# Binding a surface of helix, strand and loop on a diphosphokinase

On 2-amino-4-hydroxy-6-hydroxymethyldihydropteridine diphosphokinase, the binder covers a patch of loops bordered by strands and short helices, where hydrophobic side chains lie among charged ones. The binder is a 69-residue miniprotein with three helices.

Target: MGVASRRITHLSLGSNLGDREANIRAAVDQLSTELRILQVSSIYETAPLGVVDQPQFFNIALEAETILPPLGLLTRLKEIEEQLGREPSYHWGPRVIDIDIILFGRLHQDTAELVIPHAAMMRRAFVLVPLVEIAPNEVHPVIGLSVSRLLDDVSGRETVRKVKRY

Starting binder: QLTQAERDERTAAFVESLARKGMAANPGFDISAFKRFFDPESPVQKNPDAAFFPRENEIALRVLDRLQQ

Computed backbone of the complex, before any changes:
Amino acid sequence: MGVASRRITHLSLGSNLGDREANIRAAVDQLSTELRILQVSSIYETAPLGVVDQPQFFNIALEAETILPPLGLLTRLKEIEEQLGREPSYHWGPRVIDIDIILFGRLHQDTAELVIPHAAMMRRAFVLVPLVEIAPNEVHPVIGLSVSRLLDDVSGRETVRKVKRY
Amino acid sequence: QLTQAERDERTAAFVESLARKGMAANPGFDISAFKRFFDPESPVQKNPDAAFFPRENEIALRVLDRLQQ
Repeated sequence: MGVASRRITHLSLGSNLGDREANIRAAVDQLSTELRILQVSSIYETAPLGVVDQPQFFNIALEAETILPPLGLLTRLKEIEEQLGREPSYHWGPRVIDIDIILFGRLHQDTAELVIPHAAMMRRAFVLVPLVEIAPNEVHPVIGLSVSRLLDDVSGRETVRKVKRY
Repeated sequence: QLTQAERDERTAAFVESLARKGMAANPGFDISAFKRFFDPESPVQKNPDAAFFPRENEIALRVLDRLQQ
């Protein structure tokens, strides 16, 4: 088989350690060697989850085309996080870079190795606000609502502010 | 600051709103699939980035159980 299937995925990137914008841009550059980047949201600034006295996150959403299967994509994302210096710490501690798969088309997978769509996306304004900028009509395959409709119910929208265009 | 009762009500209202909107928008809405987001034994909840607090899960499951009846 010479032709691989191309699929659309949506990712969330976040950084709250060091030069946050540089970390995000480095991650996008690494992703571009494997994925075709289609859209990148503005950069947003948000409060960190859990630990109150942490630096605020920069967050983006990203739409890309990939030929990687979902587990292959996850493996590559983990490699990028490690290469850019993700350090194990307490669960809600500062991060050089965090890269999460939010959507993989309409895929619903609920396994020990991989959960798609992202389990918490419907509760996270810092995921939904950047994502609505680039993919307002993408549908959550379990809930059946578009990203824009999920945003209507999420709390904390007011704490997510656009800082600059990408 | 919210009281615990107010936090519980907001959690319940959030979960109910999403489920009812999903049911209204989609004839094939699978409430059992949605419940797995809150099941402490599911892979969803074992993911450290996805974990809801145990109390929020209990509230969510009670809401969804009621909607299934």

All structures and binding effects here are computed, not measured, and may be mistaken. Residues numbered above 69 belong to the target; all others belong to the binder. Each round alters the reference, the highest-ranking design up to that point.

## The interface around helix 2

Round 1. Binder S17 hydrogen-bonds to target D153, while K21 forms a salt bridge with it and rests against L145. F37 sits among A119, M122, H140 and V142, and P43 against D110 and T111. What do S17H, K21E, F37Y and P43R do together?

Prediction: The variant scores below the reference. H17 and Y37 preserve the old contacts, and Y37 adds a backbone hydrogen bond to R123. However, the binder moves, E21 pairs with R149 instead of D153, and R43 finds no stable partner. Those last changes may outweigh the gain, though neither is isolated.

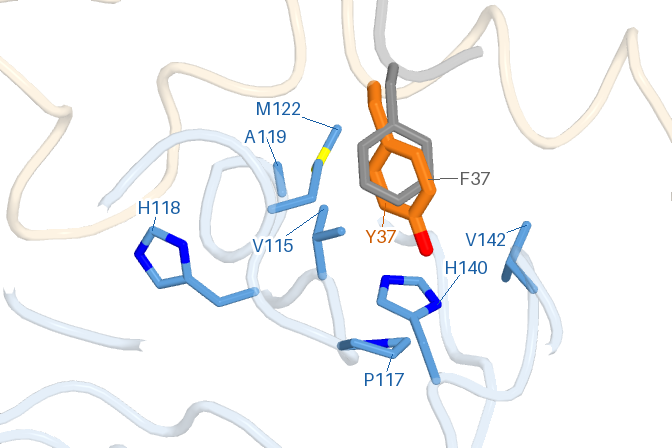
F37Y near target A119, M122, H140 and V142, with the old side chain gray, the new one orange and the target blue. Throughout, dashed lines are the polar contacts of just the one model drawn; some don't hold up in repeat predictions, and the text doesn't count them.

Round 2. R36, in helix 2, forms a salt bridge with D110. What follows from R36H?

Prediction: The ranking is essentially unchanged, so R36 stays. The shorter, mostly neutral histidine only grazes D110, suggesting that this bridge contributes little.

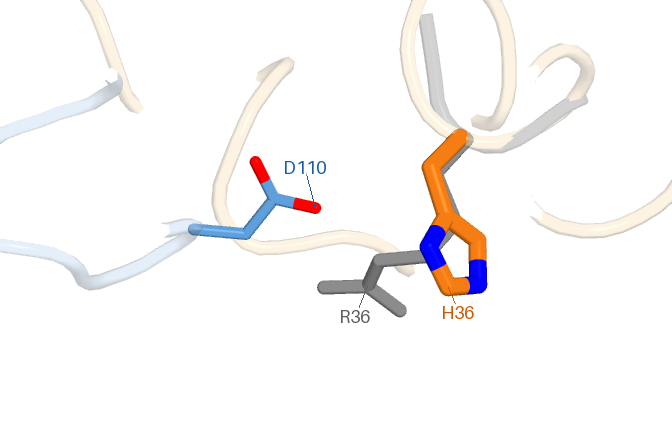
R36H beside target D110.

Round 3. A33, also in helix 2, hardly reaches H108 and V142. How does A33L fare?

Prediction: It is predicted to strengthen binding and joins the reference. L33 settles against H108, and binder V44 gains contact with D110. Leucine probably fills space that alanine leaves empty.

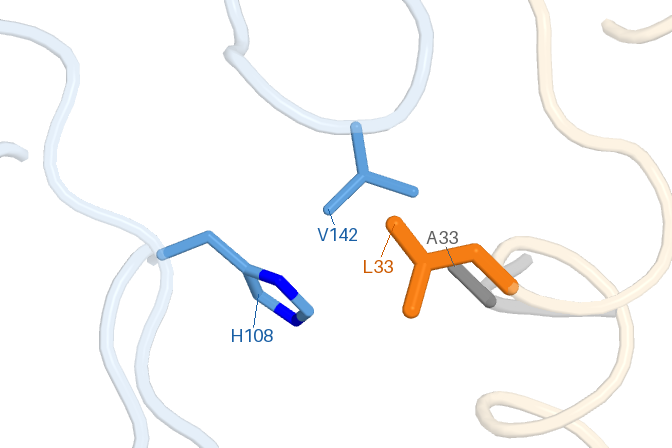
A33L with target H108 and V142.

Round 4. F14, in helix 1, lies against M122, R123 and D153. Loop residue A51 contacts A120 and R123, hydrogen-bonding to the latter through its backbone. K21 bridges to D153 and P43 meets D110 and T111. What about F14L, K21L, P43H and A51V?

Prediction: This set ranks far lower. The binder is displaced, L14 loses M122, L21 cannot form the salt bridge, H43 merely brushes A112, and V51 has no lasting contact. Any of these losses could contribute.

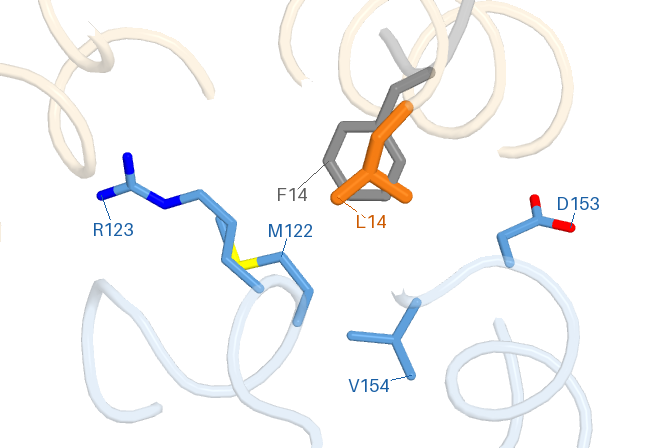
F14L with target M122, R123 and D153.

Round 5. F34, in helix 2, rests on I143. What is the effect of F34L?

Prediction: Binding is predicted to weaken. L34 still meets I143, but contacts fade elsewhere: L18 with D153, V44 with D110 and A51 with A120. The larger ring may help seat the whole binder.

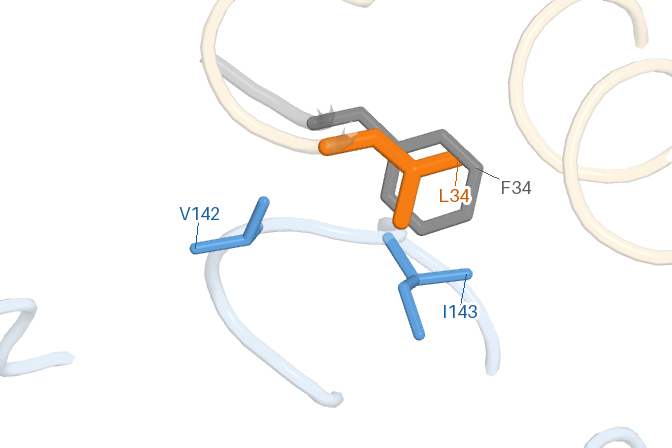
F34L beside target V142 and I143.

## The binder's loops and their neighbors

Round 6. G22, in helix 1, skims I143 and L145, and F34 meets I143. Loop residue V44 contacts D110, V115 and A119, while E56 in helix 3 pairs with R123. How do G22S, F34Y, V44K and E56K compare?

Prediction: They score far below the reference. S22 gains a hydrogen bond to the I143 backbone and Y34 retains I143, but K44 loses D110 and K56 lets go of R123. Removing that salt bridge and placing charge near hydrophobic V115 are both plausible costs.

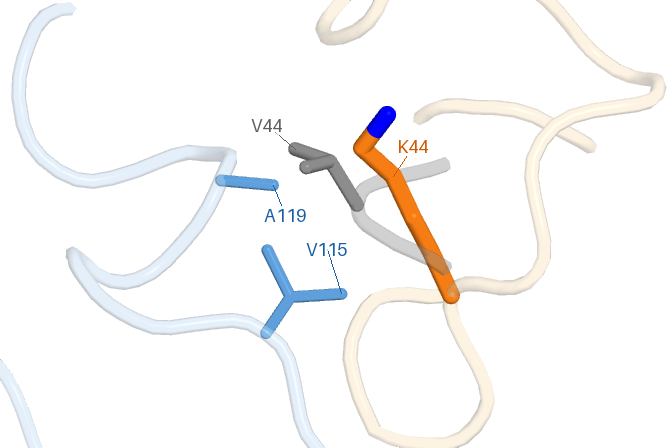
V44K with target V115 and A119, the old binder overlaid on the new pose.

Round 7. S32, in helix 2, has no regular partner. In the following loop, P43 meets D110 and T111, V44 meets D110, V115 and A119, and N47 meets V115. What comes of S32D, P43G, V44Y and N47S?

Prediction: The variant ranks higher, and all four substitutions enter the reference. G43 makes a backbone-to-backbone hydrogen bond with D110, and Y44 covers valine's former partners with a larger side chain. D32 stays off the target and S47 only brushes A119, while F34 gains V142 and D49 gains R124. Glycine's flexibility and amide hydrogen may help the loop fit, but the credit belongs to the set.

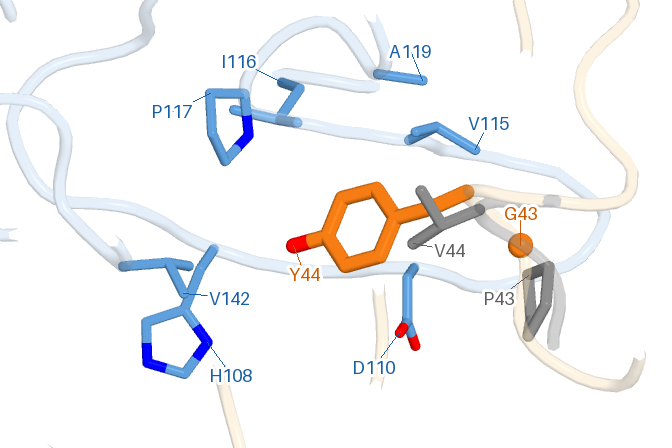
V44Y and P43G near target D110, V115 and A119.

Round 8. Loop residue F29 leans on I143, and L33 on H108 and V142. A50 grazes A119, and F52 lies against R123. What do F29V, L33M, A50L and F52E bring?

Prediction: A large weakening of binding is predicted. L50 gains contact with A119 and A120, but V29 scarcely reaches I143, M33 loses H108, and E52 trades R123 for W92. Reduced hydrophobic coverage is a likely cause.

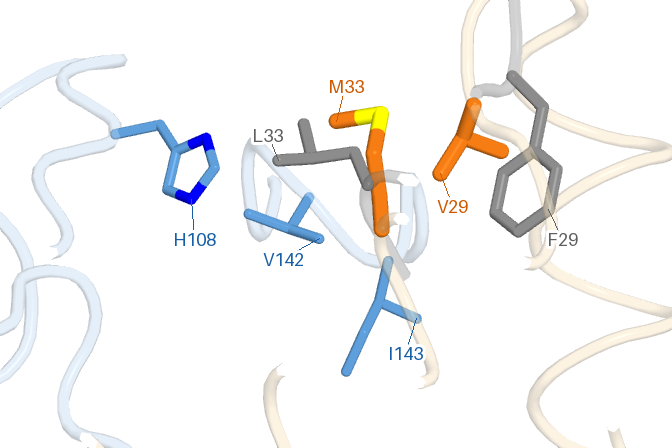
L33M and F29V with target H108, V142 and I143.

Round 9. F14 meets M122, R123 and D153, and K21 bridges to D153. D49 lies near the similarly charged D100, touches H118 and pairs with R124; F52 rests on R123. Where do F14W, K21V, D49L and F52I rank?

Prediction: They rank much lower. The binder repositions, both salt bridges vanish, and I52 leaves R123. W14, S17 and L18 all lose D153. Relieving the repulsion from D100 apparently cannot compensate.

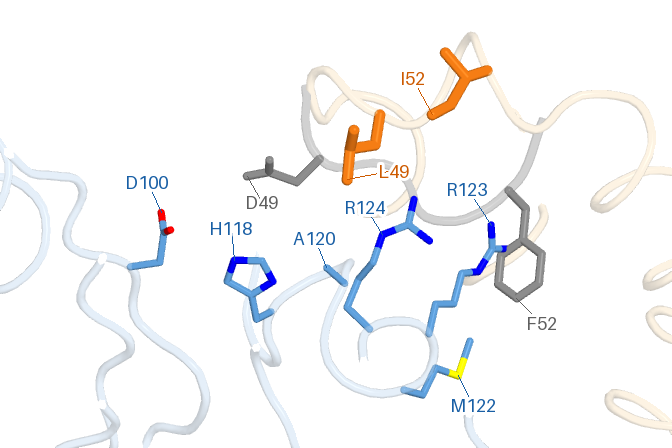
D49L and F52I near target D100, H118, R123 and R124.

Round 10. Loop residue N26 skims G144, L33 meets H108 and V142, A51 sits against A120 and R123, and E56 pairs with R123. What happens with N26P, L33I, A51L and E56M?

Prediction: The design falls far below the reference. No reliable binding arrangement emerges, so contacts cannot explain the result.

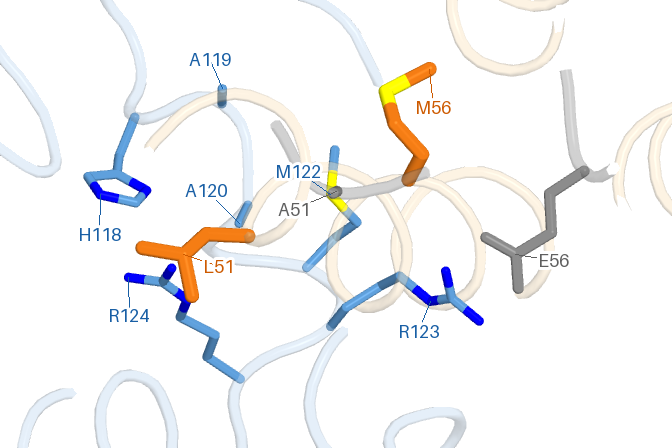
A51L and E56M near target A120, R123 and R124, the variant overlaid on the earlier design's pose.

## Around target R123 and D153

Round 11. F14 contacts M122, R123 and D153. What does F14W do alone?

Prediction: It scores below the reference. W14 keeps the same partners, but F34 loses V142 and the D49 salt bridge to R124 breaks. Although Y44 gains a hydrogen bond to the I116 backbone, the bulkier ring may disturb the overall fit.

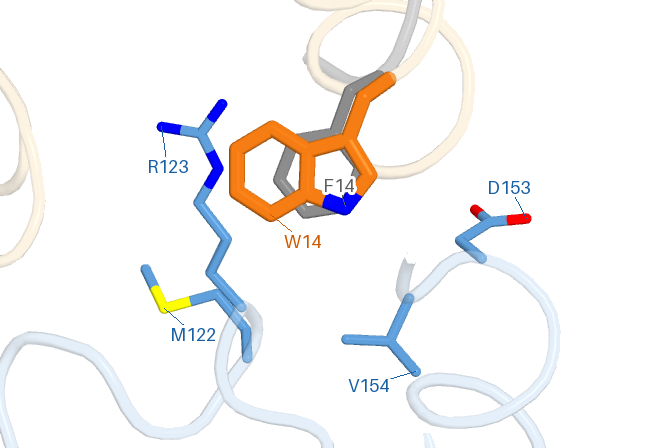
F14W with target M122, R123 and D153.

Round 12. E56 forms a salt bridge with R123. What about E56R?

Prediction: Weaker binding is expected. R56 puts a positive charge beside R123, and D49 also loses R124. Replacing attraction with repulsion is the likely cost, consistent with the lost bridge in E56K.

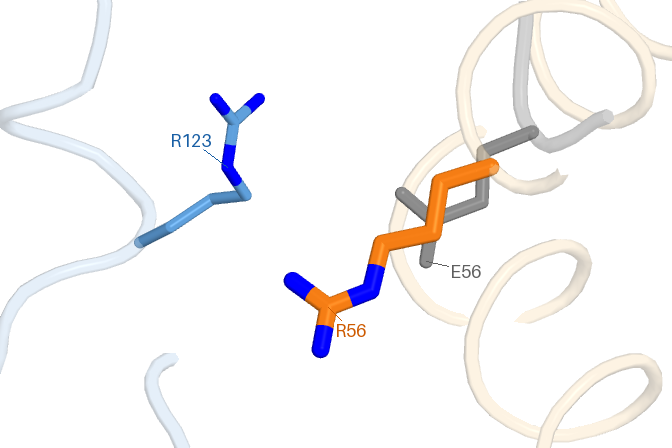
E56R beside target R123.

Round 13. L18, in helix 1, touches M122, I143 and D153. How does L18M compare?

Prediction: Methionine ranks lower. It keeps I143 and D153 and reaches L145 and L150, but gives up M122. Branched leucine may fit this hydrophobic spot more snugly than a long, flexible chain.

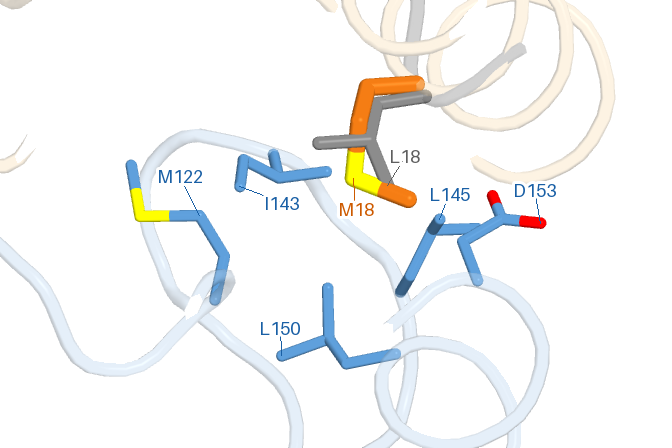
L18M among target M122, I143, L145, L150 and D153.

Round 14. K21 rests on L145 and bridges to D153, close to positively charged R149. What is the result of K21F?

Prediction: The substitution is predicted to weaken binding. F21 lies against L145 and R149, but the bridge disappears and L18 loses D153. Glutamate, leucine and valine also kept L145 without the bridge, suggesting that lysine's charge matters despite nearby R149.

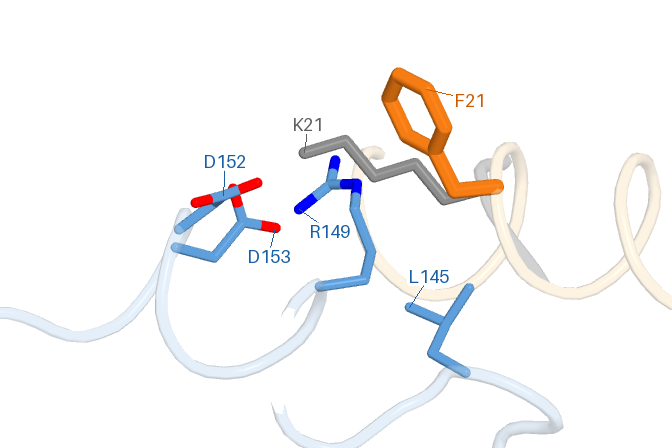
K21F with target L145, R149 and D153.

Round 15. A51 nestles against A120 and R123, with its backbone hydrogen-bonded to R123. How does A51F fare?

Prediction: It ranks below the reference. F51 keeps both neighbors but loses the hydrogen bond, and D49 parts from R124. A small side chain probably lets this loop approach closely, which also fits valine's loss of contact here.

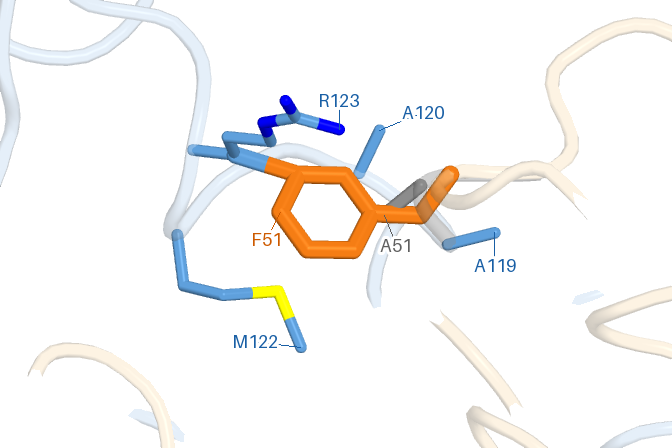
A51F near target A120 and R123.

## Along the target loop bearing V142 and I143

Round 16. G22 only skims I143 and L145. What does G22M do?

Prediction: The variant scores lower. M22 contacts I143, but L18 loses M122 and F34 loses V142. The added side chain may hold its neighbors away from the target.

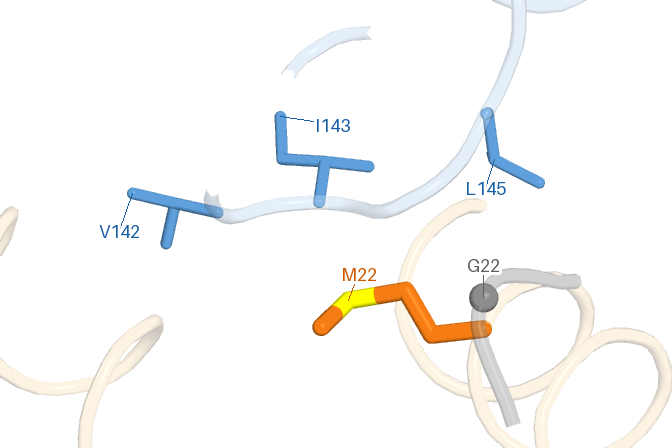
G22M with target V142, I143 and L145.

Round 17. F14 meets M122, R123 and D153; K21 bridges to D153; L33 covers H108 and V142; and F37 sits among A119, M122, H140 and V142. What follows from F14N, K21R, L33F and F37W?

Prediction: The ranking drops steeply, and the binder has no dependable modelled placement. Crowding at 33 and 37, or losing the ring at 14, could be responsible, but there are no contacts to judge by.

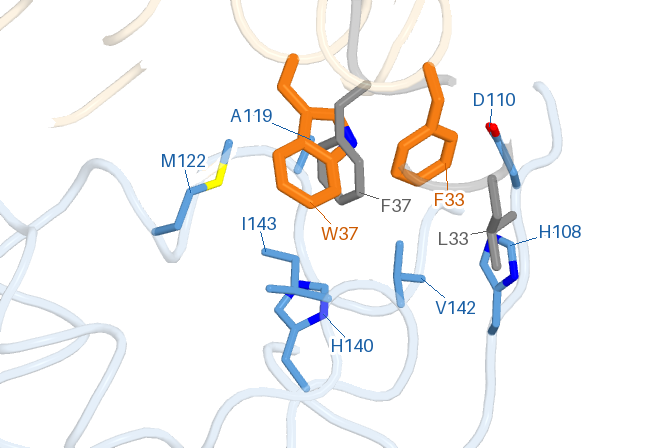
F37W and L33F near target H108, M122, H140 and V142.

Round 18. F29 leans on I143. What is the effect of F29D?

Prediction: Binding is predicted to weaken greatly. D29 leaves I143 and only grazes G144. L33 and F34 both lose V142, and L18 loses M122, despite new contacts for Y44. The ring probably holds together a hydrophobic cluster that a small, charged side chain cannot support.

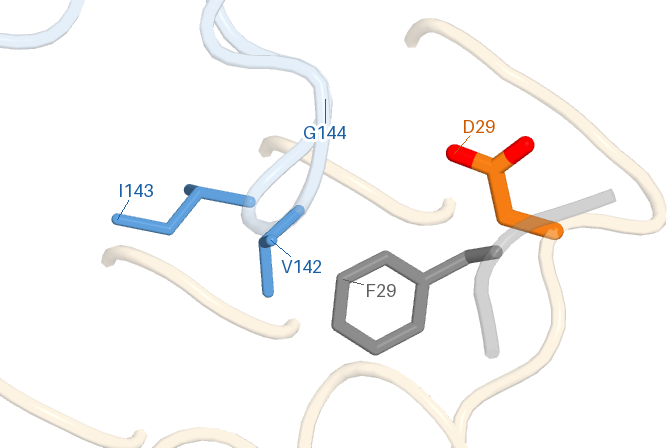
F29D with target V142, I143 and G144.

Round 19. S17 hydrogen-bonds to D153, L33 covers H108 and V142, R36 bridges to D110, and loop residue S42 brushes D110. How do S17A, L33V, R36A and S42A compare?

Prediction: Together they score below the reference. The binder slides, the hydrogen bond and salt bridge disappear, V33 loses H108, and A42 has no steady partner. Since R36H made little difference, the changes at 17 and 33 are likelier causes, though not isolated.

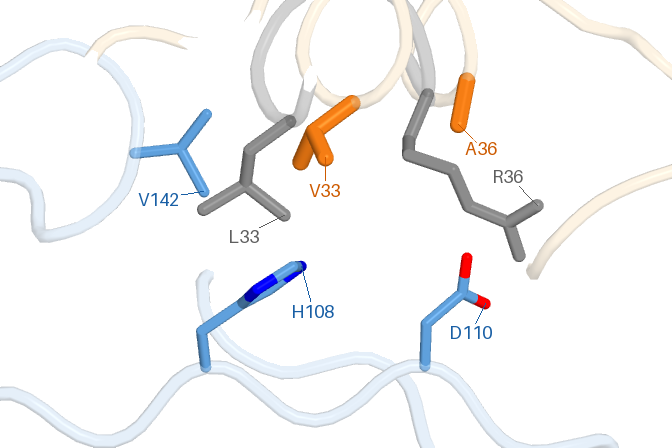
L33V and R36A with target H108, D110 and V142.

## What the target wants

The best design is the reference from round 7, carrying S32D, A33L, P43G, V44Y and N47S. It ranks above the starting binder, and its interface is predicted with confidence.

Final binder: QLTQAERDERTAAFVESLARKGMAANPGFDIDLFKRFFDPESGYQKSPDAAFFPRENEIALRVLDRLQQ

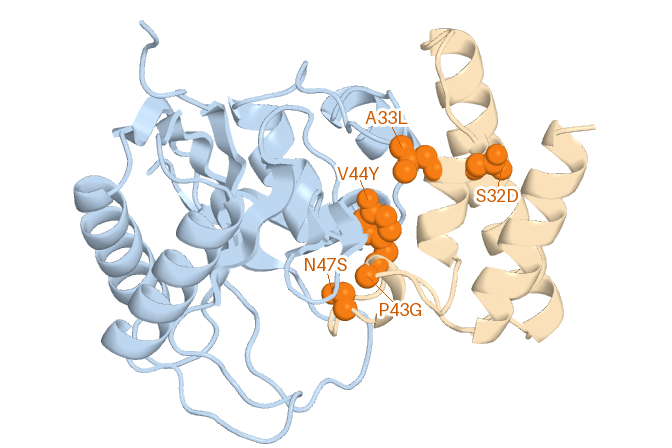
The final complex, with the target pale blue, the binder pale orange and side chains that differ from the start as orange spheres.

The predictions favor a closely fitted hydrophobic center. Phenylalanines at 29 and 34 cover target I143, leucine at 33 reaches H108 and V142, and F14 and L18 meet M122. F37 also sits in this center, though it is never varied alone.

Around it, they favor complementary charges: lysine at 21 for D153 and glutamate at 56 for R123. The S17 hydrogen bond, the D49 salt bridge, F52 against R123 and the G43 and Y44 pair have support only from combined substitutions. Position 36 tolerates histidine.

The predictions disfavor bulk at 22 and 51, tryptophan at 14, methionine at 18, leucine at 34, positive charge at 56 and, most strongly among single substitutions, aspartate at 29. A new contact appears most useful when the surrounding ones survive.